Target, YcfA family protein: MPKLPIISGKKAVQTLEKMGFVQSRQTGSHVVLKKLTSEGDIVCVVPLHRELRIGTLSGIIKQAQITANDFIRHL
Binder, the first working design: MEEEEERDESDLRAAQRRLKALAEQGLDKVSTERLHRVLNFILKYPPGEEEDDLIIHFADFYFARLDAEEDPDGEEELEEKAEKLVEFLESQ

Predicted structure:
């Protein structure tokens, strides 16, 4: 796995939006995103922390069903 | 019957009951892959404001679990998030 950058939750949301996700719900402290694909809906959740820890960001990328390289490419 | 819409609330209550049962057995014994699948399930069926609290508490626990796997300094936060998730589930 490539080395993940230290970014905010807001930056992660923006990056996922560039990759085809749309915000479906915000709970105040978390954003739920959804991407419609031919194989079904992909869902993920992003906590709006000022800095995402590496396990958290790695988990978001896994939920989004994307690679870390593709995510970094869209930052 | 249309599967996705009419199953939302009954499926969510079933998921909450399963989460409560898992918490009684010990959240530390639940695999990360199982937690991932459960989180995906509750994110697909976000029916109301009370479900926001479930999303918040479960997501916080799940990510704290992943953070502690990457960094032992995360263990204290993991214990805190686990306690908050259990307290939430017991209040339902």
């Amino acid at each position: 796995m490539p080395k993940l950058p230290i970014i905010s939750g807001k930056k992660a949301v923006q990056t996922l939006e560039k990759m085809g996700f749309v915000q479906s719900r915000q709970t105040g402290s978390h954003v739920v995103l959804k991407k419609l694909t031919s194989e079904g809906d992909i869902v993920c959740v992003v906590p709006l922390h000022r800095e995402l820890r590496i396990g958290t960001l790695s988990g978001i990328i896994k939920q989004a069903q994307i690679t870390a390289n593709d995510f970094i490419r869209h930052l | 019957m249309e599967e996705e819409e009419e199953r939302d609330e009954s499926d969510l209550r079933a998921a909450q009951r399963r989460l409560k049962a898992l918490a009684e057995q010990g959240l530390d014994k639940v695999s990360t892959e199982r937690l991932h699948r459960v989180l995906n399930f509750i994110l697909k069926y976000p029916p109301g404001e009370e479900e926001d609290d479930l999303i918040i508490h479960f997501a916080d626990f799940y990510f704290a679990r992943l953070d502690a796997e990457e960094d032992p300094d995360g263990e204290e936060e993991l214990e805190e998030k686990a306690e908050k998730l259990v307290e939430f589930l017991e209040s339902q």
Every structure and every outcome below is a computational prediction; nothing has been measured in the laboratory.

Problem: The first variant is p.Asn40Phe/p.Ile55Tyr. Asn40, on binder helix 3, only brushes target Val43 and Gln63. Ile55, on helix 4, lies near target Arg25, Val32 and Val45 without packing firmly. Do two aromatic side chains improve this surface?

Solution: The pair is predicted to be damaging, and the working design stays as it was. Tyr55 gains packing on Val43 and Val45 and a hydrogen bond to the backbone of Val43, but Phe40 finds almost nothing. Meanwhile binder Leu39 loses Val45, Leu43 loses Val32 and Lys44 loses Val43. The bulkier rings probably disturb neighbouring contacts that matter more than the ones gained.

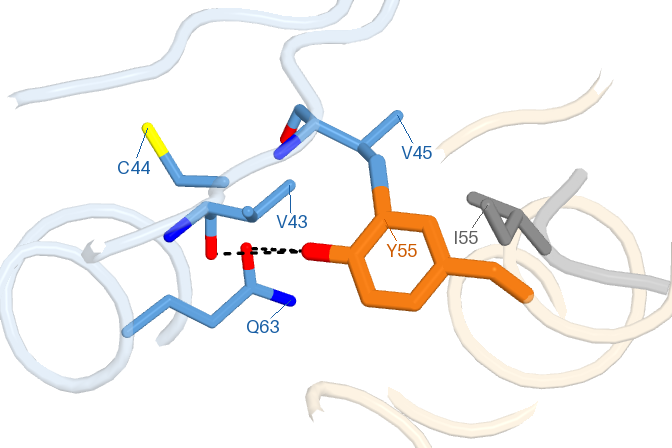
Close-up of p.Ile55Tyr near target Val43, Cys44, Val45 and Gln63, with the old side chain gray, the new one orange and the target blue. Only one of the repeated predictions is pictured each time, with dashes for its possible hydrogen bonds; only those that persist from model to model count as bonds in the text.

Problem: Pro46 and Pro47 sit in the loop between binder helices 3 and 4, both at the edge of target Arg25. What follows from p.Pro46Ala/p.Pro47Glu?

Solution: The modelled interaction gets stronger, and this variant becomes the working design. Ala46 has no steady contact, while Glu47 stays near Arg25 without a firm bond. A negative charge close to a positive one may help, though the two replacements are not separated and the contacts explain little.

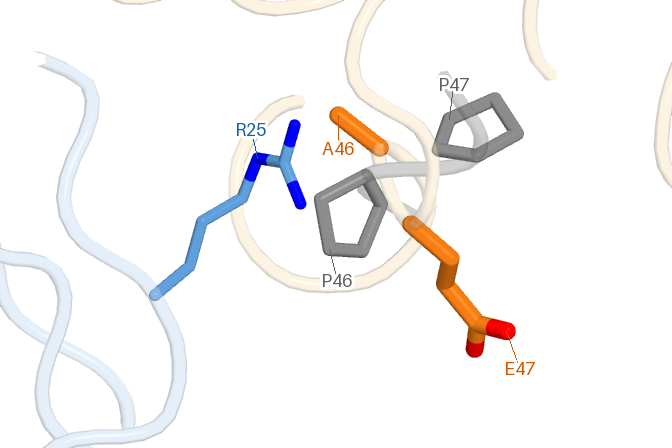
Close-up of p.Pro46Ala/p.Pro47Glu beside target Arg25.

Problem: Leu43, on helix 3, packs on a target strand at Val32, Val43, Cys44 and Val45. Asp60, on helix 4, hydrogen-bonds to target His30. How does p.Leu43Asn/p.Asp60Leu fare?

Solution: It is predicted to be damaging, so the working design is kept. Asn43 packs only on Val43, with a hydrogen bond to that residue's backbone; Leu60 packs on His30 but cannot hydrogen-bond through its side chain. The binder also shifts in its pose. A polar side chain is likely a poor substitute for leucine against these hydrophobic residues.

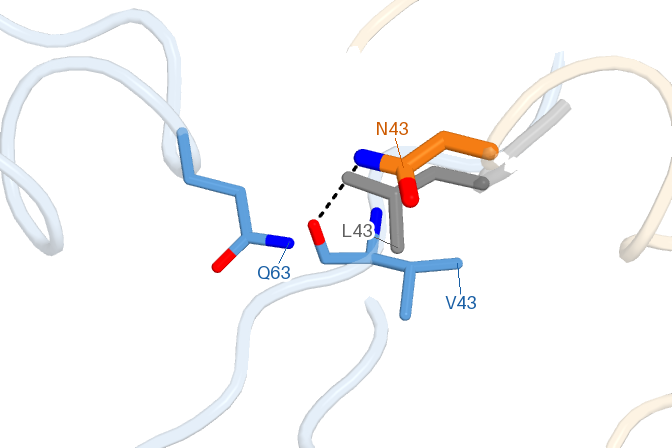
Close-up of p.Leu43Asn near target Val43 and Gln63.

Problem: Four replacements come together in p.Asp52Phe/p.Ala59Leu/p.Leu66Thr/p.Glu77Asp. Asp52 forms a salt bridge with target Arg25 and packs on Thr27; Ala59 lies near His30 and Val45; Leu66 packs on Gly55. Glu77, on helix 5, forms a salt bridge with Arg53. What is the net effect?

Solution: The variant is predicted to be severely damaging and is dropped. Phe52 keeps Thr27 but not the salt bridge, and Asp77 no longer reaches Arg53. Leu59 does pack on Val45, and Thr66 hydrogen-bonds to the backbone of Gly55. Losing two charge pairs is a likely cause, though no single replacement can be blamed.

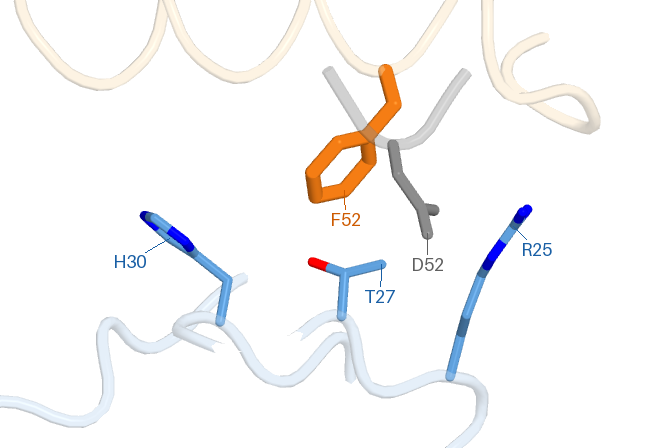
Close-up of p.Asp52Phe near target Arg25, Thr27 and His30.

Problem: In the working design, Glu47 lies near target Arg25 and Leu66 packs on Gly55. What does p.Glu47Leu/p.Leu66Met change?

Solution: Very little: the pair is predicted to be tolerated, with no clear gain, and is not carried forward. The backbone of Leu47 hydrogen-bonds to Arg25, and Met66 packs on both Gly55 and Gly59. Methionine, also flexible and hydrophobic, probably serves much as leucine does.

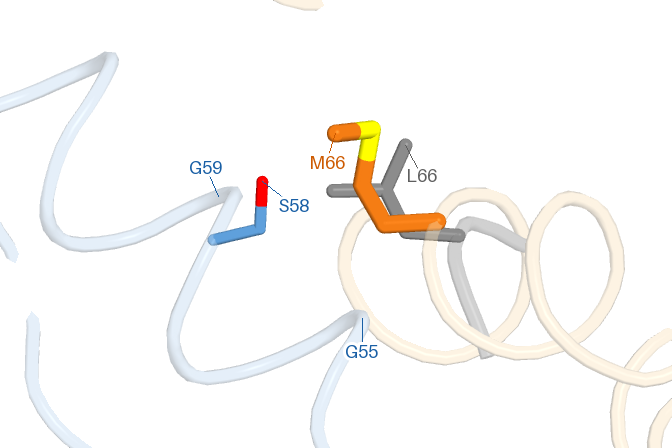
Close-up of p.Leu66Met near target Gly55, Ser58 and Gly59.

Problem: Consider p.His36Arg/p.Glu49Asp/p.Asp52Glu/p.Asp67Lys. His36 packs on target Lys62, Glu49 lies near Arg25, and Asp52 pairs with Arg25. Asp67, on helix 4, packs on Arg53, Gly55 and Thr56 and hydrogen-bonds to the backbones of Gly55 and Thr56 and to the Thr56 side chain. Can these sites take the new side chains?

Solution: The modelled interaction gets much weaker, and the working design stands. Arg36 and Asp49 have no steady contact, Glu52 keeps Thr27 but loses its salt bridge, and Lys67 places a positive charge near Arg53. That repulsion is a plausible contributor among four changes.

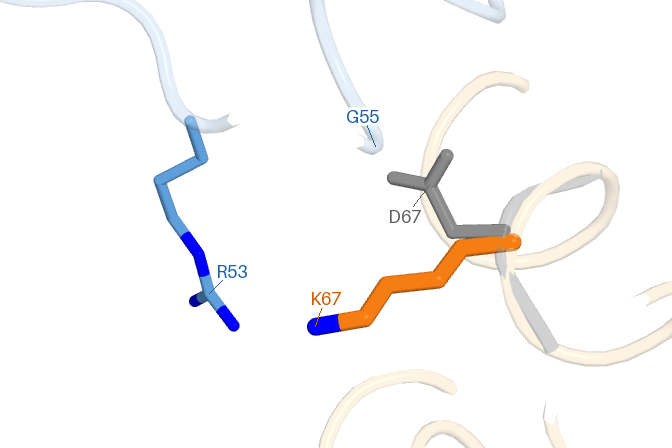
Close-up of p.Asp67Lys near target Arg53 and Gly55.

Problem: Phe63, on helix 4, packs on target Val45, Pro47, Thr56, Gly59 and Ile60, while Ile55 packs on Val32. What happens with p.Ile55Val/p.Phe63Met?

Solution: This is predicted to be damaging, and the working design does not change. Met63 keeps only Pro47 and Thr56, and the smaller Val55 no longer packs on Val32. The backbone hydrogen bond from Gly48 to Arg25 also disappears. Reduced hydrophobic contact is the likely reason.

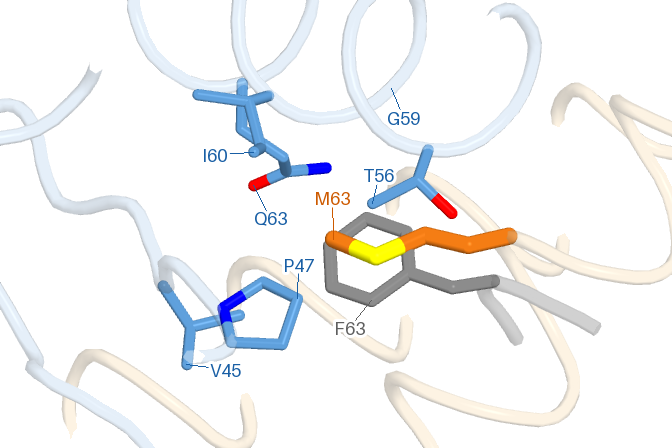
Close-up of p.Phe63Met near target Val45, Pro47, Thr56, Gly59, Ile60 and Gln63.

Problem: Lys44, on helix 3, lies lightly against target Lys34 and Val43, and Asp67 makes its bonds to Gly55 and Thr56. How much does p.Lys44Asn/p.Asp67Ala matter?

Solution: A great deal: the variant is predicted to be strongly damaging and is set aside. Asn44 still brushes Val43, but Ala67 loses every hydrogen bond and only grazes Arg53 and Gly55. The missing acid is the likelier cause, although the two replacements are not tested apart.

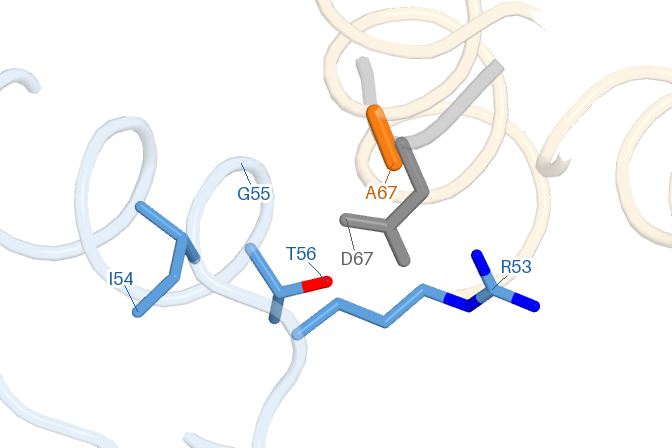
Close-up of p.Asp67Ala near target Arg53, Ile54, Gly55 and Thr56.

Problem: With p.Asp52Ser/p.Leu66Glu, a small polar residue replaces the partner of target Arg25, and an acid replaces the leucine on Gly55. Is either exchange a fair one?

Solution: Together they make the modelled interaction much weaker, so neither is kept. Ser52 still hydrogen-bonds to Arg25 and packs on Thr27; Glu66 still packs on Gly55 and adds a salt bridge with Lys62. The contacts look respectable on paper. Loss of the negative charge facing Arg25 may weigh heavily, but this is uncertain.

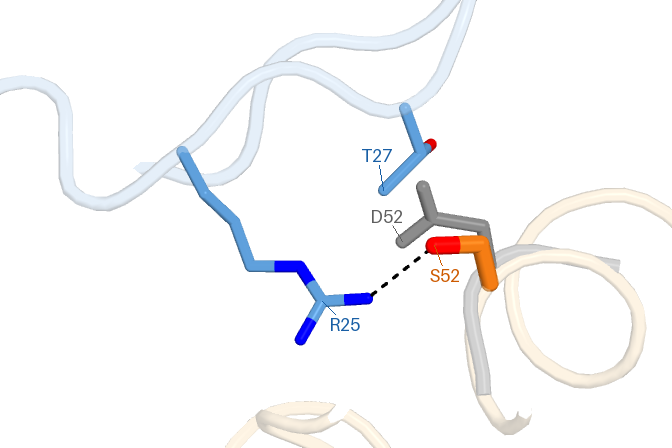
Close-up of p.Asp52Ser near target Arg25 and Thr27.

Problem: Leu43 covers target Val32, Val43, Cys44 and Val45, and Phe63 covers the patch from Val45 to Ile60. What does p.Leu43Ala/p.Phe63Tyr do to them?

Solution: It is predicted to be damaging, and the working design remains. Ala43 packs only on Val43. Tyr63 keeps most of the old packing and adds a hydrogen bond to the backbone of Val45. The small alanine probably leaves the strand less well covered.

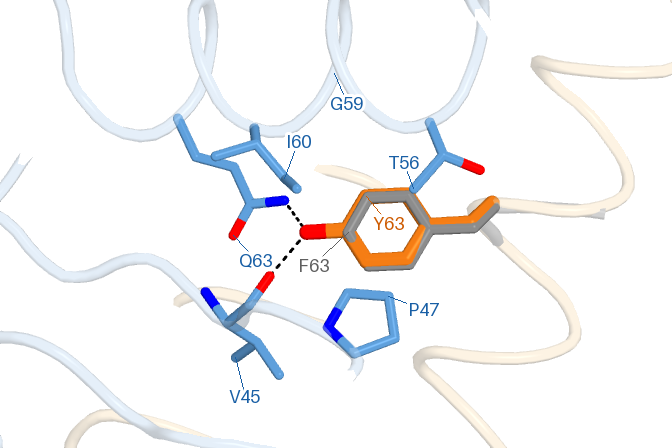
Close-up of p.Phe63Tyr near target Val45, Pro47, Thr56, Gly59, Ile60 and Gln63.

Problem: The next variant is p.Glu33Leu/p.Leu39Ala/p.Lys44Met/p.Asp67Pro. On helix 3, Glu33 forms a salt bridge with target Lys62, Leu39 packs on Val45 and Lys44 lies near Lys34 and Val43; on helix 4, Asp67 holds Gly55 and Thr56. Which contacts survive?

Solution: Few do, and the variant is predicted to be severely damaging; it is not adopted. Met44 gains packing on Asp41 and Val43, but Leu33 touches nothing steadily, Ala39 only brushes Gln63 and Pro67 barely meets Gly55. Proline has no acid to offer and tends to disrupt helices, a likely part of the loss.

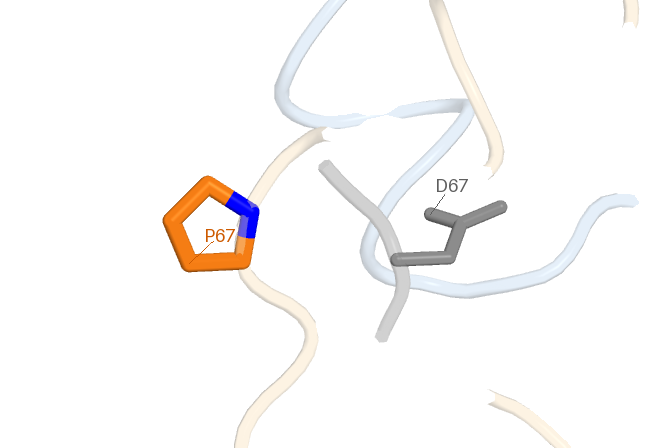
Close-up of p.Asp67Pro, with no target residue close enough to be drawn.

Problem: Gly48, in the loop, uses its backbone to hydrogen-bond to target Arg25. If p.Gly48Ile/p.Asp67Glu lengthens one side chain and keeps the acid at the other site, is the interface preserved?

Solution: Mostly in its contacts, yet the variant is predicted to be damaging and is not carried forward. Ile48 keeps the backbone bond, and Glu67 keeps its hydrogen bonds to Gly55 and Thr56, losing only packing on Thr56. Leu66 also slips off Gly55. These small losses do not fully explain the result.

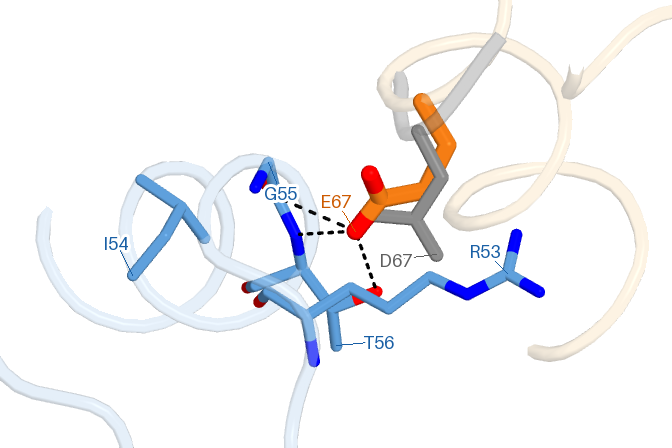
Close-up of p.Asp67Glu near target Arg53, Ile54, Gly55 and Thr56.

Problem: Consider p.His36Asp/p.Lys44Trp/p.Phe63Leu/p.Glu70Thr. His36 packs on target Lys62, Lys44 is lightly placed near Lys34 and Val43, Phe63 packs broadly, and Glu70 on helix 4 brushes Gly55. Can a large tryptophan pay for the other changes?

Solution: No; the modelled interaction gets far weaker, and the working design is retained. Trp44 packs on Lys34, Leu36, Asp41 and Val43, and its backbone hydrogen-bonds to Lys34. But Asp36 and Thr70 lack steady contacts, Leu63 loses Val45, and Leu39 and Leu66 lose their packing. The bulky ring may displace its neighbours, though four replacements are mixed here.

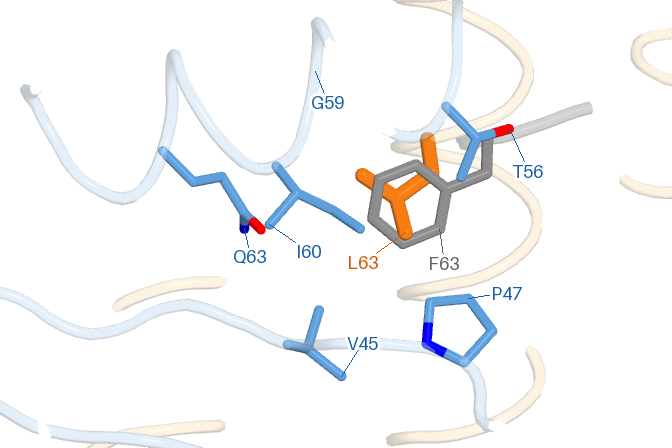
Close-up of p.Phe63Leu near target Val45, Pro47, Thr56, Gly59, Ile60 and Gln63.

Problem: In p.Glu49Asp/p.Asp67Ser, Glu49 at the start of helix 4 sits near target Arg25, and Asp67 gives way to a shorter polar residue. Is polarity enough at position 67?

Solution: Apparently not: the pair is predicted to be damaging and is discarded. Asp49 stays near Arg25 as before, while Ser67 packs on Arg53 but loses all its hydrogen bonds to Gly55 and Thr56. The loss of negative charge beside Arg53 is a probable reason.

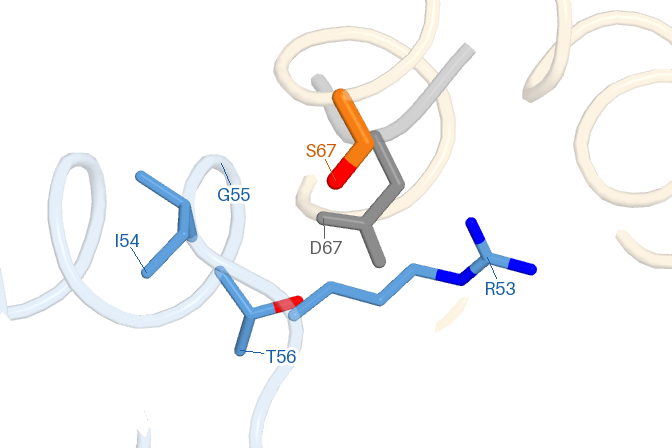
Close-up of p.Asp67Ser near target Arg53, Ile54, Gly55 and Thr56.

Problem: The variant p.His36Gln/p.Gly48Ser/p.Leu66Ala/p.Lys84Glu alters His36 on target Lys62, Gly48 at Arg25, Leu66 on Gly55, and Lys84 on helix 5, which touches nothing. What is the combined result?

Solution: It is predicted to be damaging, and the working design holds. Gln36 only brushes Lys62 and Gln63. Ser48 keeps the backbone hydrogen bond, Ala66 still packs on Gly55, and Glu84 remains out of contact. The smaller hydrophobic surface at position 66 may contribute, but the contacts do not settle it.

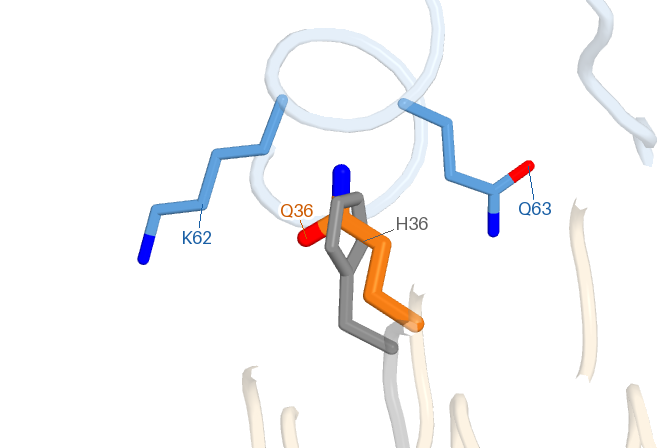
Close-up of p.His36Gln near target Lys62 and Gln63.

Problem: Next is p.Glu33Tyr/p.Leu39Val/p.Glu49Gln/p.Glu77Ala. Glu33 and Glu77 form salt bridges with target Lys62 and Arg53, Leu39 packs on Val45, and Glu49 lies near Arg25. How costly is it to replace them all?

Solution: Very costly: the variant is predicted to be strongly damaging and is rejected. Tyr33, Gln49 and Ala77 have no steady contacts, and Val39 merely touches Gln63. Removing three negative charges opposite a basic surface is a likely reason, without showing which one matters most.

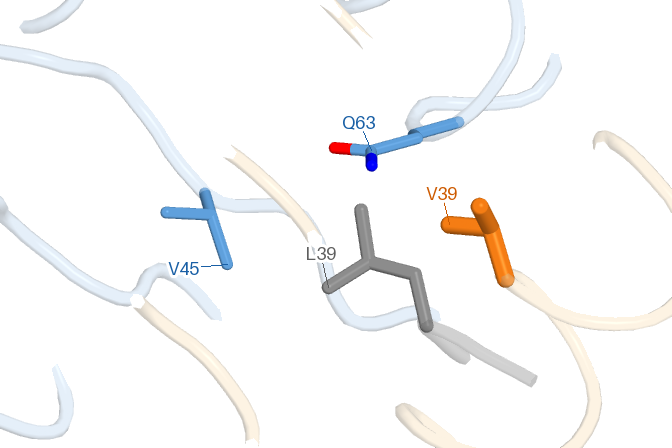
Close-up of p.Leu39Val near target Val45 and Gln63.

Problem: Now take p.His36Ser/p.Gly48Ser/p.Ile56Asp/p.Phe63His. His36 packs on target Lys62, Gly48 bonds to Arg25 through its backbone, Ile56 on helix 4 packs on Thr27 and His30, and Phe63 packs on five residues. Does more polarity suit this face?

Solution: The combination is predicted to be advantageous and becomes the working design. Asp56 hydrogen-bonds to Thr27, Ser29 and His30 and to the backbones of Gly28 and Ser29. Ser48 keeps its backbone bond, His63 keeps Val45, Pro47 and Thr56, and Ser36 loses Lys62. An acid probably suits this polar loop better than isoleucine, but the four replacements share the credit.

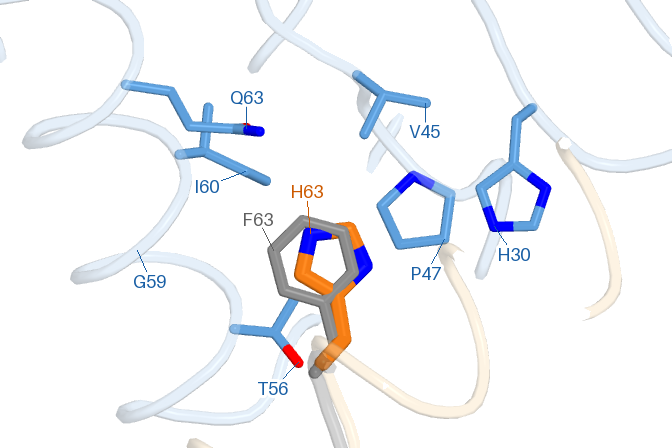
Close-up of p.Phe63His near target His30, Val45, Pro47, Thr56, Gly59, Ile60 and Gln63.

Problem: From this new working design comes p.Ser48Lys/p.Ala59Ile/p.Asp60Glu/p.Glu77Asp. Ser48 bonds to target Arg25 through its backbone, Ala59 packs on His30 and Val45, Asp60 hydrogen-bonds to His30, and Glu77 pairs with Arg53. Are these mostly modest changes harmless?

Solution: They are predicted to be severely damaging, and the working design is unchanged. Ile59 and Glu60 keep their partners, but Lys48 loses its bond and Asp77 falls away from Arg53. A positive lysine near Arg25 and an acid too short for Arg53 are plausible causes.

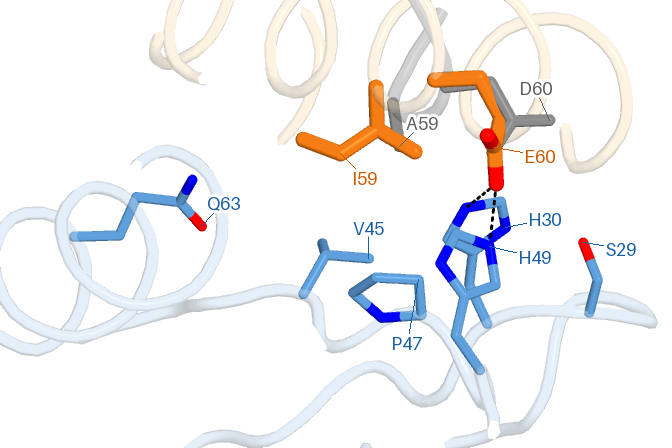
Close-up of p.Ala59Ile/p.Asp60Glu near target Ser29, His30, Val45, Pro47, His49 and Gln63.

Problem: Finally, p.Asp56Thr/p.Ala59His/p.Tyr62His/p.Asp67Tyr changes four helix 4 residues. Asp56 bonds to the target's 27–30 stretch, Ala59 packs on His30 and Val45, Tyr62 brushes Gln63, and Asp67 holds Gly55 and Thr56. Does the helix still dock?

Solution: Not reliably. The variant is predicted to be gravely damaging, its placement on the target is too uncertain to read any contacts, and it is not kept. Losing two acids that make many hydrogen bonds is a likely factor.

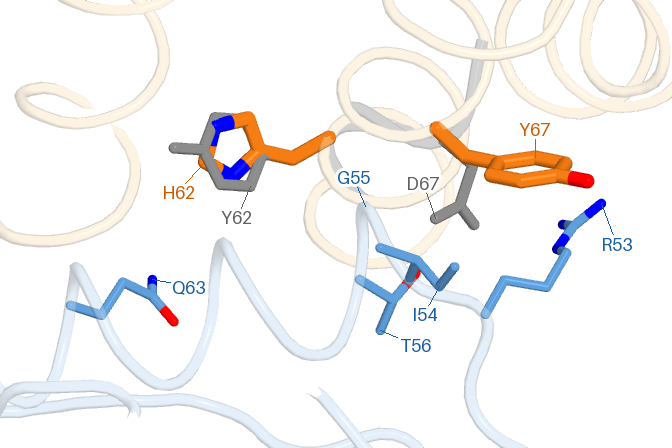
Close-up of p.Asp67Tyr/p.Tyr62His, laid onto the earlier design's pose, with target Arg53, Ile54, Gly55, Thr56 and Gln63.

The best design overall is therefore the one carrying p.His36Ser/p.Pro46Ala/p.Pro47Glu/p.Gly48Ser/p.Ile56Asp/p.Phe63His: MEEEEERDESDLRAAQRRLKALAEQGLDKVSTERLSRVLNFILKYAESEEEDDLIDHFADFYHARLDAEEDPDGEEELEEKAEKLVEFLESQ

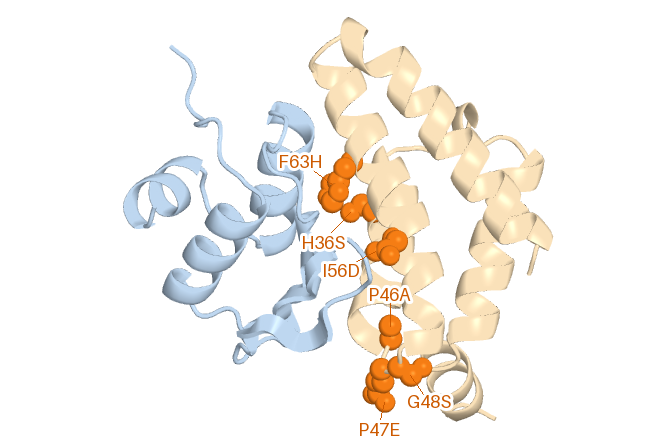
The whole final complex, with the target pale blue, the binder pale orange and the side chains that differ from the start shown as orange spheres.

What does this target want from a binder? The predictions favor acids facing its basic and polar residues. Asp67 is the clearest case: all seven replacements there, Glu included, sit in variants that rank lower, though always alongside other changes. Asp52 opposite Arg25 and Glu77 opposite Arg53 follow the same pattern, and Asp56 appears to suit the loop around Gly28 and Ser29. Leu43 is favored as a hydrophobic cover for Val32, Val43 and Val45, since both Asn and Ala accompany losses. Position 66 seems to want a flexible hydrophobic side chain, Leu or Met, and position 59 a small one. Position 63 accepts His in a winning combination, while Met, Leu and Tyr appear only in losing ones. Position 48 can be Gly or Ser as long as its backbone reaches Arg25. The predictions advise against positive charge near Arg25 or Arg53, and against large side chains that gain contacts by displacing their neighbours.